# A nanobody against a conserved domain protein from Methylocaldum marinum

The starting design is a nanobody of 119 residues that rests its CDR2 and CDR3 loops against a largely helical surface. Its target is a conserved domain protein from Methylocaldum marinum, possibly a single domain of that protein.

Target sequence: MIVFFAVFLLAGCSSKEKTTLKEALLAKFKDDSDLKDYKLDPETIADCVVSEIGNALPGFAGDPRRDQYFEAYTRFVNAKSPADAEKAVADYQHLFGSIKEARHAALSVTDHVMTCMGKGVAMAGDDKAEGN

Starting nanobody: QVQLQESGGGLVQAGGSLRLSCAASGIEFDISQMAWYRQTPGKQRERIAIISRTGITLYVDSVKGRFTISRDDAKNTMYLQMNSLIPEDTAVYYCNLRLFFGIIAEEFWGRGTQVTVSS

Predicted structure:
């Protein structure tokens, strides 16, 4: 009984770290006025952002280094203050090769959000993203 | 300290054009997201256009095709080109800047510039 319950918890996702990142993003998006203003579904945007992050990472699906990256991005998303965000960047700097690269990665989350919002608006036929 | 200064507002006849500017200082402009909002008396402030730090833009339907947001990172300045103006565009226009630390942001506002479109 306990073993089957634990197996369901562990075997229920493709990547635990990827699912945790999606949940963190969704928590930030559910009350976001920008998504409401453009009539964008928070879960759709969260899925898109996770996919954009994953597509930018080295390695293959299931690579342990990719899971460490998803863990780092989850820490970046969950940061509660500028000081907390900088601590998260410092804690993961070796994964990214330097503190400068870790800051760049943390900043890229907002780039992915804007990309995904632009795709969502373009699919609705109301607006096209301008820029590269 | 971060400062945002709007300019370029004024009185214009319907069908005319205006170009608003927002000069930013005290901030790393090239890592910031910028937006234009507008507000008419008695209504909530409406975000009408966003430009990301990488140049992705979004518009509300009421201005799409008539207004163009842009940025010049070398001059730390954001612009709003407003064409085919109609009286309904009469409002105070506000510059908005979001500075991100990861996904959380500090938000900064300009004082606003009046745009009045006469019929």
């Amino acid at each position: 009984m306990i073993v089957f319950f634990a197996v369901f918890l562990l075997a229920g996702c493709s990547s635990k770290e990827k699912t945790t990142l999606k949940e963190a993003l969704l928590a930030k998006f559910k009350d976001d006025s920008d998504l409401k203003d453009y009539k964008l579904d928070p879960e759709t945007i969260a899925d898109c952002v996770v996919s954009e992050i994953g597509n930018a990472l080295p390695g293959f699906a299931g690579d342990p280094r990719r899971d460490q990256y998803f863990e780092a991005y989850t820490r970046f998303v969950n940061a509660k203050s500028p000081a907390d965000a900088e601590k998260a960047v410092a804690d993961y700097q070796h994964l990214f090769g330097s503190i400068k690269e870790a800051r760049h990665a943390a900043l890229s989350v907002t780039d992915h959000v804007m990309t995904c919002m632009g795709k969502g608006v373009a699919m609705a036929g109301d607006d096209k993203a301008e820029g590269n | 300290q971060v400062q945002l200064q709007e300019s370029g507002g004024g009185l214009v006849q319907a069908g005319g054009s205006l170009r608003l500017s927002c000069a930013a200082s005290g901030i790393e402009f090239d890592i910031s997201q910028m937006a234009w909002y507008r507000q008419t008396p008695g209504k909530q402030r409406e975000r009408i256009a966003i430009i990301s730090r990488t140049g992705i833009t979004l518009y509300v339907d009421s201005v799409k095709g008539r207004f163009t947001i842009s940025r010049d990172d070398a001059k730390n300045t954001m612009y709003l080109q407003m064409n085919s103006l109609i009286p309904e565009d009469t409002a105070v226009y506000y510059c908005n800047l979001r500075l991100f630390f990861g996904i959380i942001a500090e938000e900064f506002w300009g004082r606003g510039t009046q745009v009045t479109v006469s019929s």

Residues are numbered sequentially along each chain, without an antibody numbering scheme. All structures and effects on binding are computed, not measured, and may be mistaken.

In CDR2, Ile50, Ser52, Ile56 and Leu58 gather around the target's Met114. In CDR3, Phe100, Phe101, Ile103 and Ile104 cover a surface that includes the target's Val77, Pro82, Val109 and Thr110. Salt bridges join the nanobody's Arg47 and Arg98 to target Asp34, and its Arg53 to target Asp111. Each round mutates the template, the best design so far.

## The CDR3 loop and CDR2 position 58

Round 1 combines Thr57Ser in CDR2 with Gly102Asp in CDR3, and the variant ranks worse than the template. Position 57 has no lasting contact in either form. Gly102 only grazes the target, whereas Asp102 brings a negative charge near the target's Asp34. The pose shifts: Phe100 changes partners, Phe101 leaves target Pro82, and Ile103 leaves target Val109. Charge repulsion is a plausible cause, as is the loss of glycine's backbone freedom.

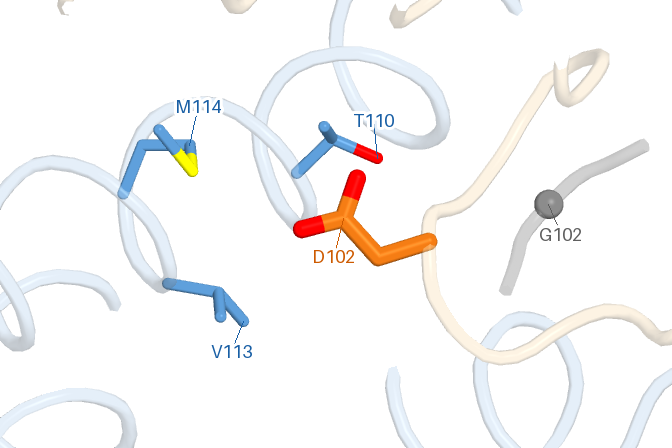
Gly102Asp near target Thr110, Val113 and Met114, with the old binder laid onto the new pose, the old residue in gray, the new one in orange and the target's in blue. Each close-up shows one of several predicted models, with close polar atoms joined by dashes; only those that persist from model to model count as bonds in the text.

In round 2, Leu58Ala and Phe101Ile come out far behind in the prediction. The template's Leu58 lies against target Tyr38, Met114, Met117 and Val121, while its Phe101 covers target Pro82 and Ala85. The variant cannot be placed reliably, so its contacts are unknown. Alanine is probably too short to cover leucine's hydrophobic patch, though either mutation could be responsible.

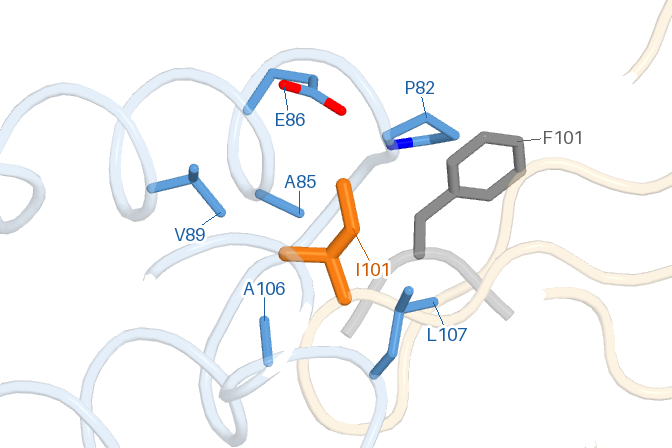
Phe101Ile with target Pro82, Ala85, Glu86 and Val89.

Round 3 puts Leu58Val and Phe101Pro at the same sites, and the design is predicted to bind far more weakly. Again no dependable pose emerges. Valine has less reach than leucine, and proline both removes the aromatic ring and constrains the CDR3 backbone. Keeping these positions nonpolar is apparently not enough.

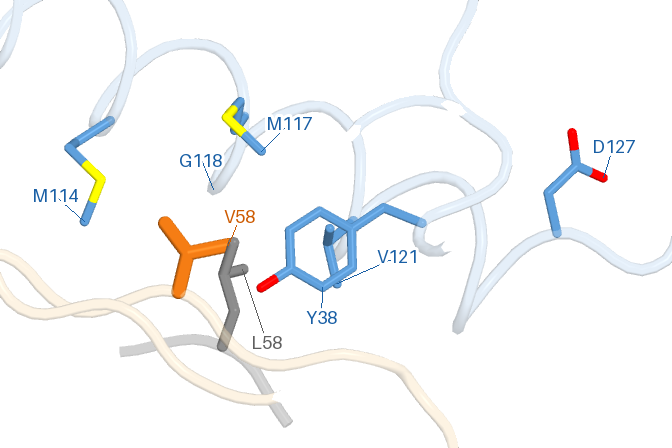
Leu58Val with target Tyr38, Met114, Met117 and Val121.

Leu58Tyr and Glu106Trp, paired in round 4, rank far worse. The nanobody's Glu106 sits in CDR3 and only brushes target Pro82. With the two aromatic side chains installed, the pose is uncertain. Tyrosine may fit leucine's site poorly, but the bulky tryptophan could also disturb CDR3.

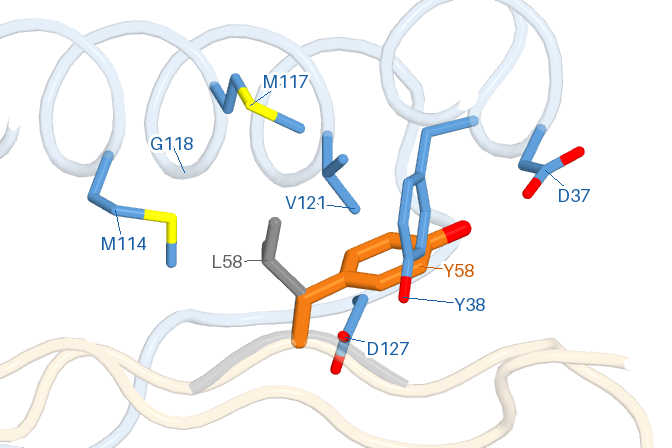
Leu58Tyr, with the variant laid onto the earlier design's pose, beside target Tyr38, Met114, Met117 and Val121.

## Around the target's Thr110 and Met114

Round 5 introduces Gln33Tyr in CDR1 and Ile56His in CDR2, and comes out behind in the prediction. Gln33 scarcely reaches the target, while Tyr33 settles against target Thr110 and Met114. However, Ile56 lies against target Met114 and Thr115, and His56 keeps only a glancing contact with the methionine. The loss at position 56 may outweigh the tyrosine's gain.

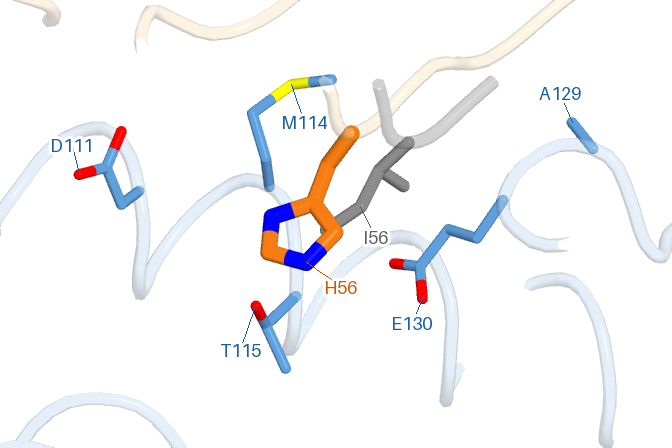
Ile56His with target Asp111, Met114 and Thr115.

With Tyr59Ala in CDR2 and Phe100Ser in CDR3, the design of round 6 is predicted to bind more weakly. Position 59 skims target Tyr38 before and after, and serine keeps phenylalanine's contact with target Thr110. The neighbors rearrange: Phe101 trades target Pro82 for Arg103 and Leu107, and Ile103 trades target Val109 for Phe29. These exchanges do not clearly explain the decline.

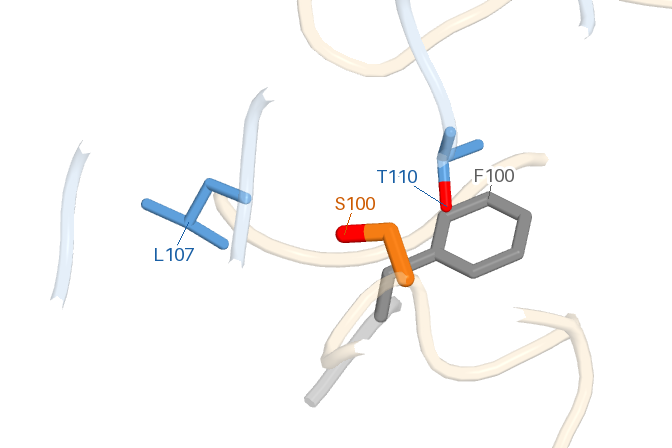
Phe100Ser beside target Leu107 and Thr110.

Round 7 tests Thr57Ile with Ile103Val and finishes about level with the template, which remains the starting design. Position 57 still has no steady partner. Val103 retains isoleucine's contacts with target Val77 and Val109 and also meets target Lys28, so this site seems to tolerate a slightly smaller hydrophobic side chain.

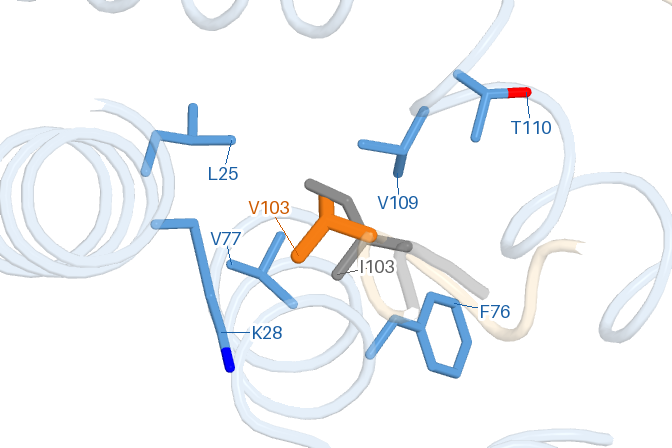
Ile103Val with target Lys28, Val77 and Val109.

## The surface from target Ala85 to Asp111

In round 8, Ile31Leu in CDR1 and Phe101Leu in CDR3 come out ahead in the prediction. Leu31 rests against target Leu107, which isoleucine only grazes. Where Phe101 covers target Pro82 and Ala85, Leu101 fits among target Ala85, Glu86, Val89 and Ala106. Next to it, the nanobody's Gly102 gains a hydrogen bond from its backbone to that of target Ala106. The smaller side chain at 101 may let the loop settle against the helix, although either leucine could supply the gain. Both enter the template.

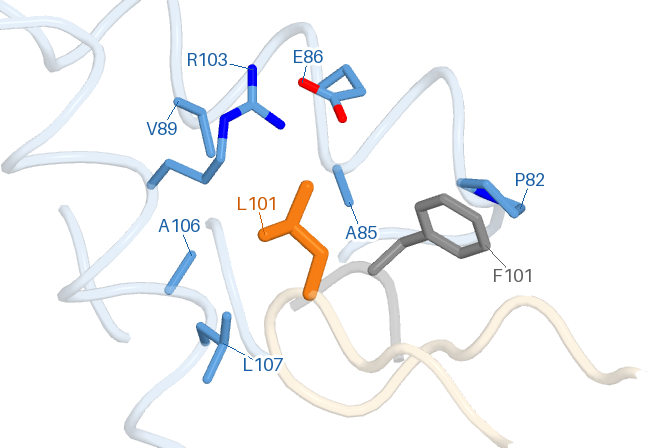
Phe101Leu with target Pro82, Ala85, Glu86, Val89 and Ala106.

Round 9 brings Arg53Tyr and Leu101Tyr, and ranks worse than this new template. Tyr53 preserves arginine's packing against target Leu107 and Asp111 but cannot form its salt bridge, although the nanobody's Ser52 and Thr54 now hydrogen-bond to that aspartate. Tyr101 leaves leucine's site for target Pro82. The Gly102 backbone bond disappears, and Leu58 loses target Tyr38. The new hydrogen bonds seem insufficient to offset these losses.

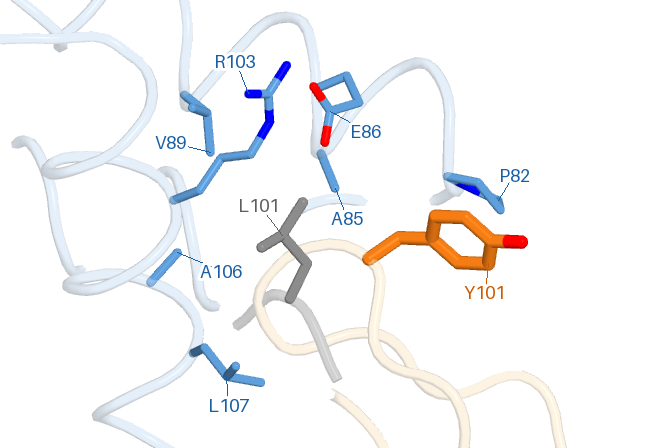
Leu101Tyr with target Pro82, Ala85, Val89 and Ala106.

Round 10 pairs Leu101Tyr with Ile56Glu, and binding is predicted to be weaker. Glu56 exchanges isoleucine's packing against target Met114 for a hydrogen bond to target Thr115, while Arg53 loses its packing against target Asp111. Tyr101 again moves to target Pro82, and the Gly102 bond again breaks. Seeing this with different companion mutations suggests that an aromatic ring at 101 hinders the backbone's approach, consistent with the bond's absence beside the original phenylalanine.

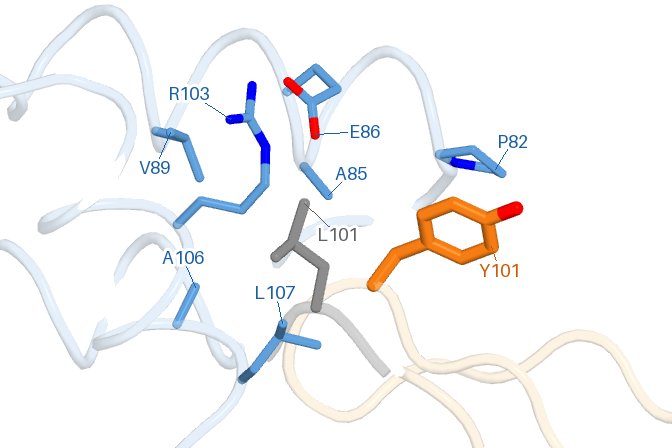
Leu101Tyr beside target Pro82, Glu86, Ala106 and Leu107.

The CDR2 mutations of round 11, Ile50Ala and Arg53Gln, leave the design far behind in the prediction. Ala50 hardly reaches target Met114, against which isoleucine rests. Neutral Gln53 loses the salt bridge and only skims target Leu107 and Asp111. The nanobody's Gln33 picks up contact with the methionine, but Leu101 loses target Val89 and Ile103 loses target Val109. Weakening hydrophobic packing and a charge pair together probably accounts for the large drop.

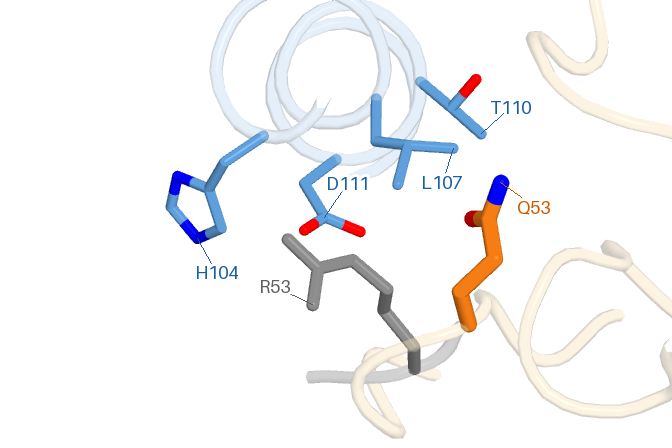
Arg53Gln with target His104, Leu107, Thr110 and Asp111.

## CDR3 along the target's Leu107 to Val113

Round 12 makes Leu99Tyr and Ile103Phe in CDR3, and the variant is predicted to bind more tightly. Leu99 has no lasting contact, whereas Tyr99 lies against target Leu107. Phe103 keeps isoleucine's current partners, target Lys28, Val77 and Val109, and extends to target Leu25, Phe29, Thr110 and Val113. Its ring appears to fill a largely hydrophobic pocket between helices that isoleucine and valine only partly occupy. Elsewhere, Tyr59 gains a backbone hydrogen bond to target Tyr38, and Ile104 meets target Ala79. The two mutations cannot be credited separately, and both are carried forward.

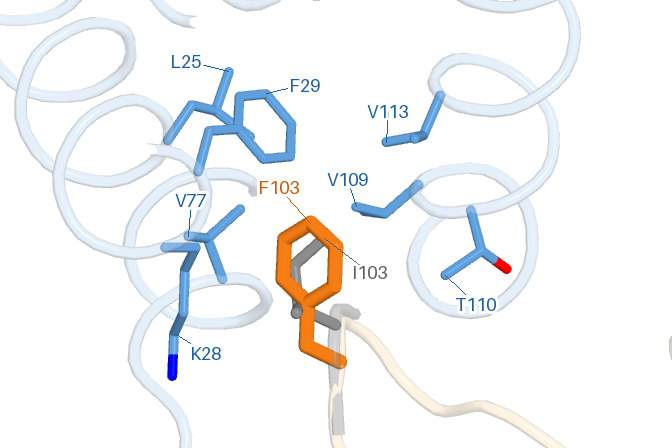
Ile103Phe among target Leu25, Lys28, Phe29, Val77, Val109 and Val113.

In round 13, Ile56Thr and Phe100Asn rank better than the template. Threonine, branched like isoleucine, preserves the contact with target Met114 that histidine and glutamate weaken or lose. Asn100 lies against target Thr110, as phenylalanine does, and adds a hydrogen bond to it. The nanobody's Thr54 also gains packing against target Asp111. The new hydrogen bond, which the shorter serine does not make in round 6, may explain the gain, though neither mutation is tested alone. Both join the template.

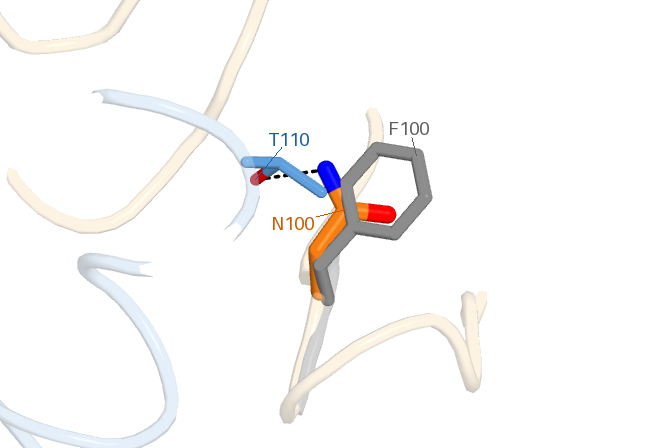
Phe100Asn beside target Thr110.

## CDR2 against the Met114 helix

Round 14 combines Leu58Met with Tyr99Arg, and the design is predicted to bind far more weakly. Methionine touches the same target residues as leucine: Tyr38, Met114, Met117 and Val121. Arg99 gives up tyrosine's contact with target Leu107 and finds no steady replacement. The visible loss is therefore at 99, where a charged side chain is a poor match for a nonpolar partner, but methionine's greater flexibility may carry a cost too.

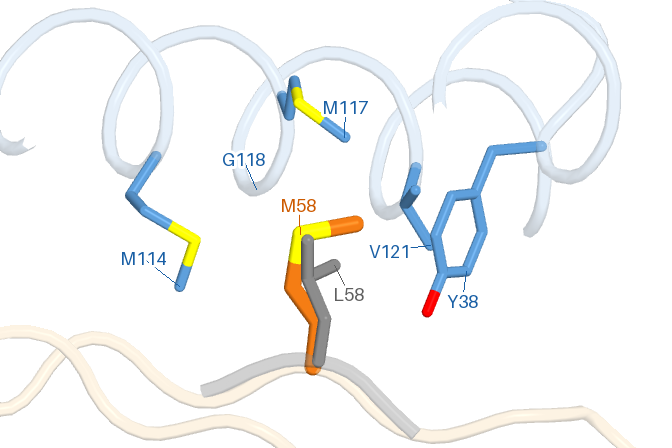
Leu58Met with target Tyr38, Met114, Met117 and Val121.

Ile50Ser and Ser52Arg, in round 15, rank far worse. Both original residues lie against target Met114, and the variant has no reliable pose. Serine at 50 removes hydrophobic surface, while arginine at 52 may crowd a space suited to a small residue.

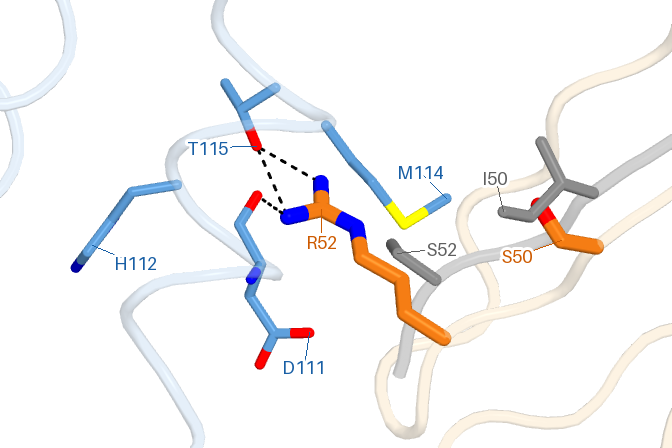
Ser52Arg and Ile50Ser with target Asp111, His112, Met114 and Thr115.

## The whole interface

The best design is the template from round 13, carrying Ile31Leu, Ile56Thr, Leu99Tyr, Phe100Asn, Phe101Leu and Ile103Phe. It ranks far better than the starting design, and its interface is predicted with confidence.

Final nanobody: QVQLQESGGGLVQAGGSLRLSCAASGIEFDLSQMAWYRQTPGKQRERIAIISRTGTTLYVDSVKGRFTISRDDAKNTMYLQMNSLIPEDTAVYYCNLRYNLGFIAEEFWGRGTQVTVSS

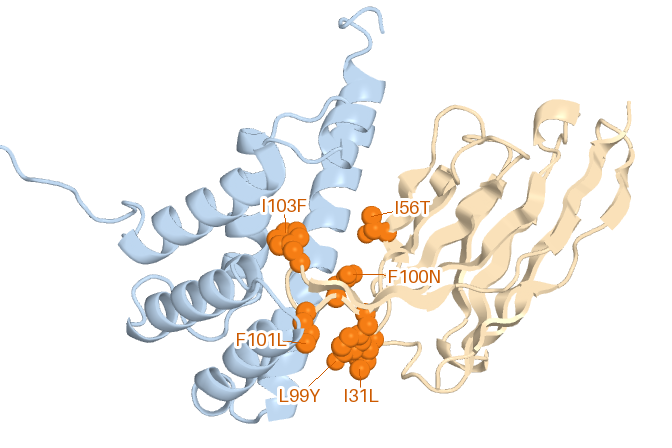
The final complex, with the target in pale blue, the nanobody in pale orange and the side chains that differ from the start as orange spheres.

In CDR3, the predictions favor phenylalanine at 103 for the pocket between helices, leucine at 101 against target Ala85 and Glu86, and glycine at 102 for the backbone bond to target Ala106. Asparagine at 100 offers a hydrogen bond to target Thr110, while Tyr99 and the CDR1 residue Leu31 cover target Leu107.

In CDR2, they favor aliphatic Ile50 and Leu58 with compact Ser52 and Thr56 around target Met114. Positive charges at nanobody position 53 and framework position 47 pair with target Asp111 and Asp34, respectively.

Because every mutation comes with a partner, the cautions are inferences. The predictions argue against an acid at 102, tyrosine at 101, arginine at 52 or 99, a neutral residue at 53, a small one at 50, histidine or glutamate at 56, and the tested replacements for Leu58. This target appears to reward hydrophobic side chains shaped to each site, with the nearby salt bridges and hydrogen bonds kept intact.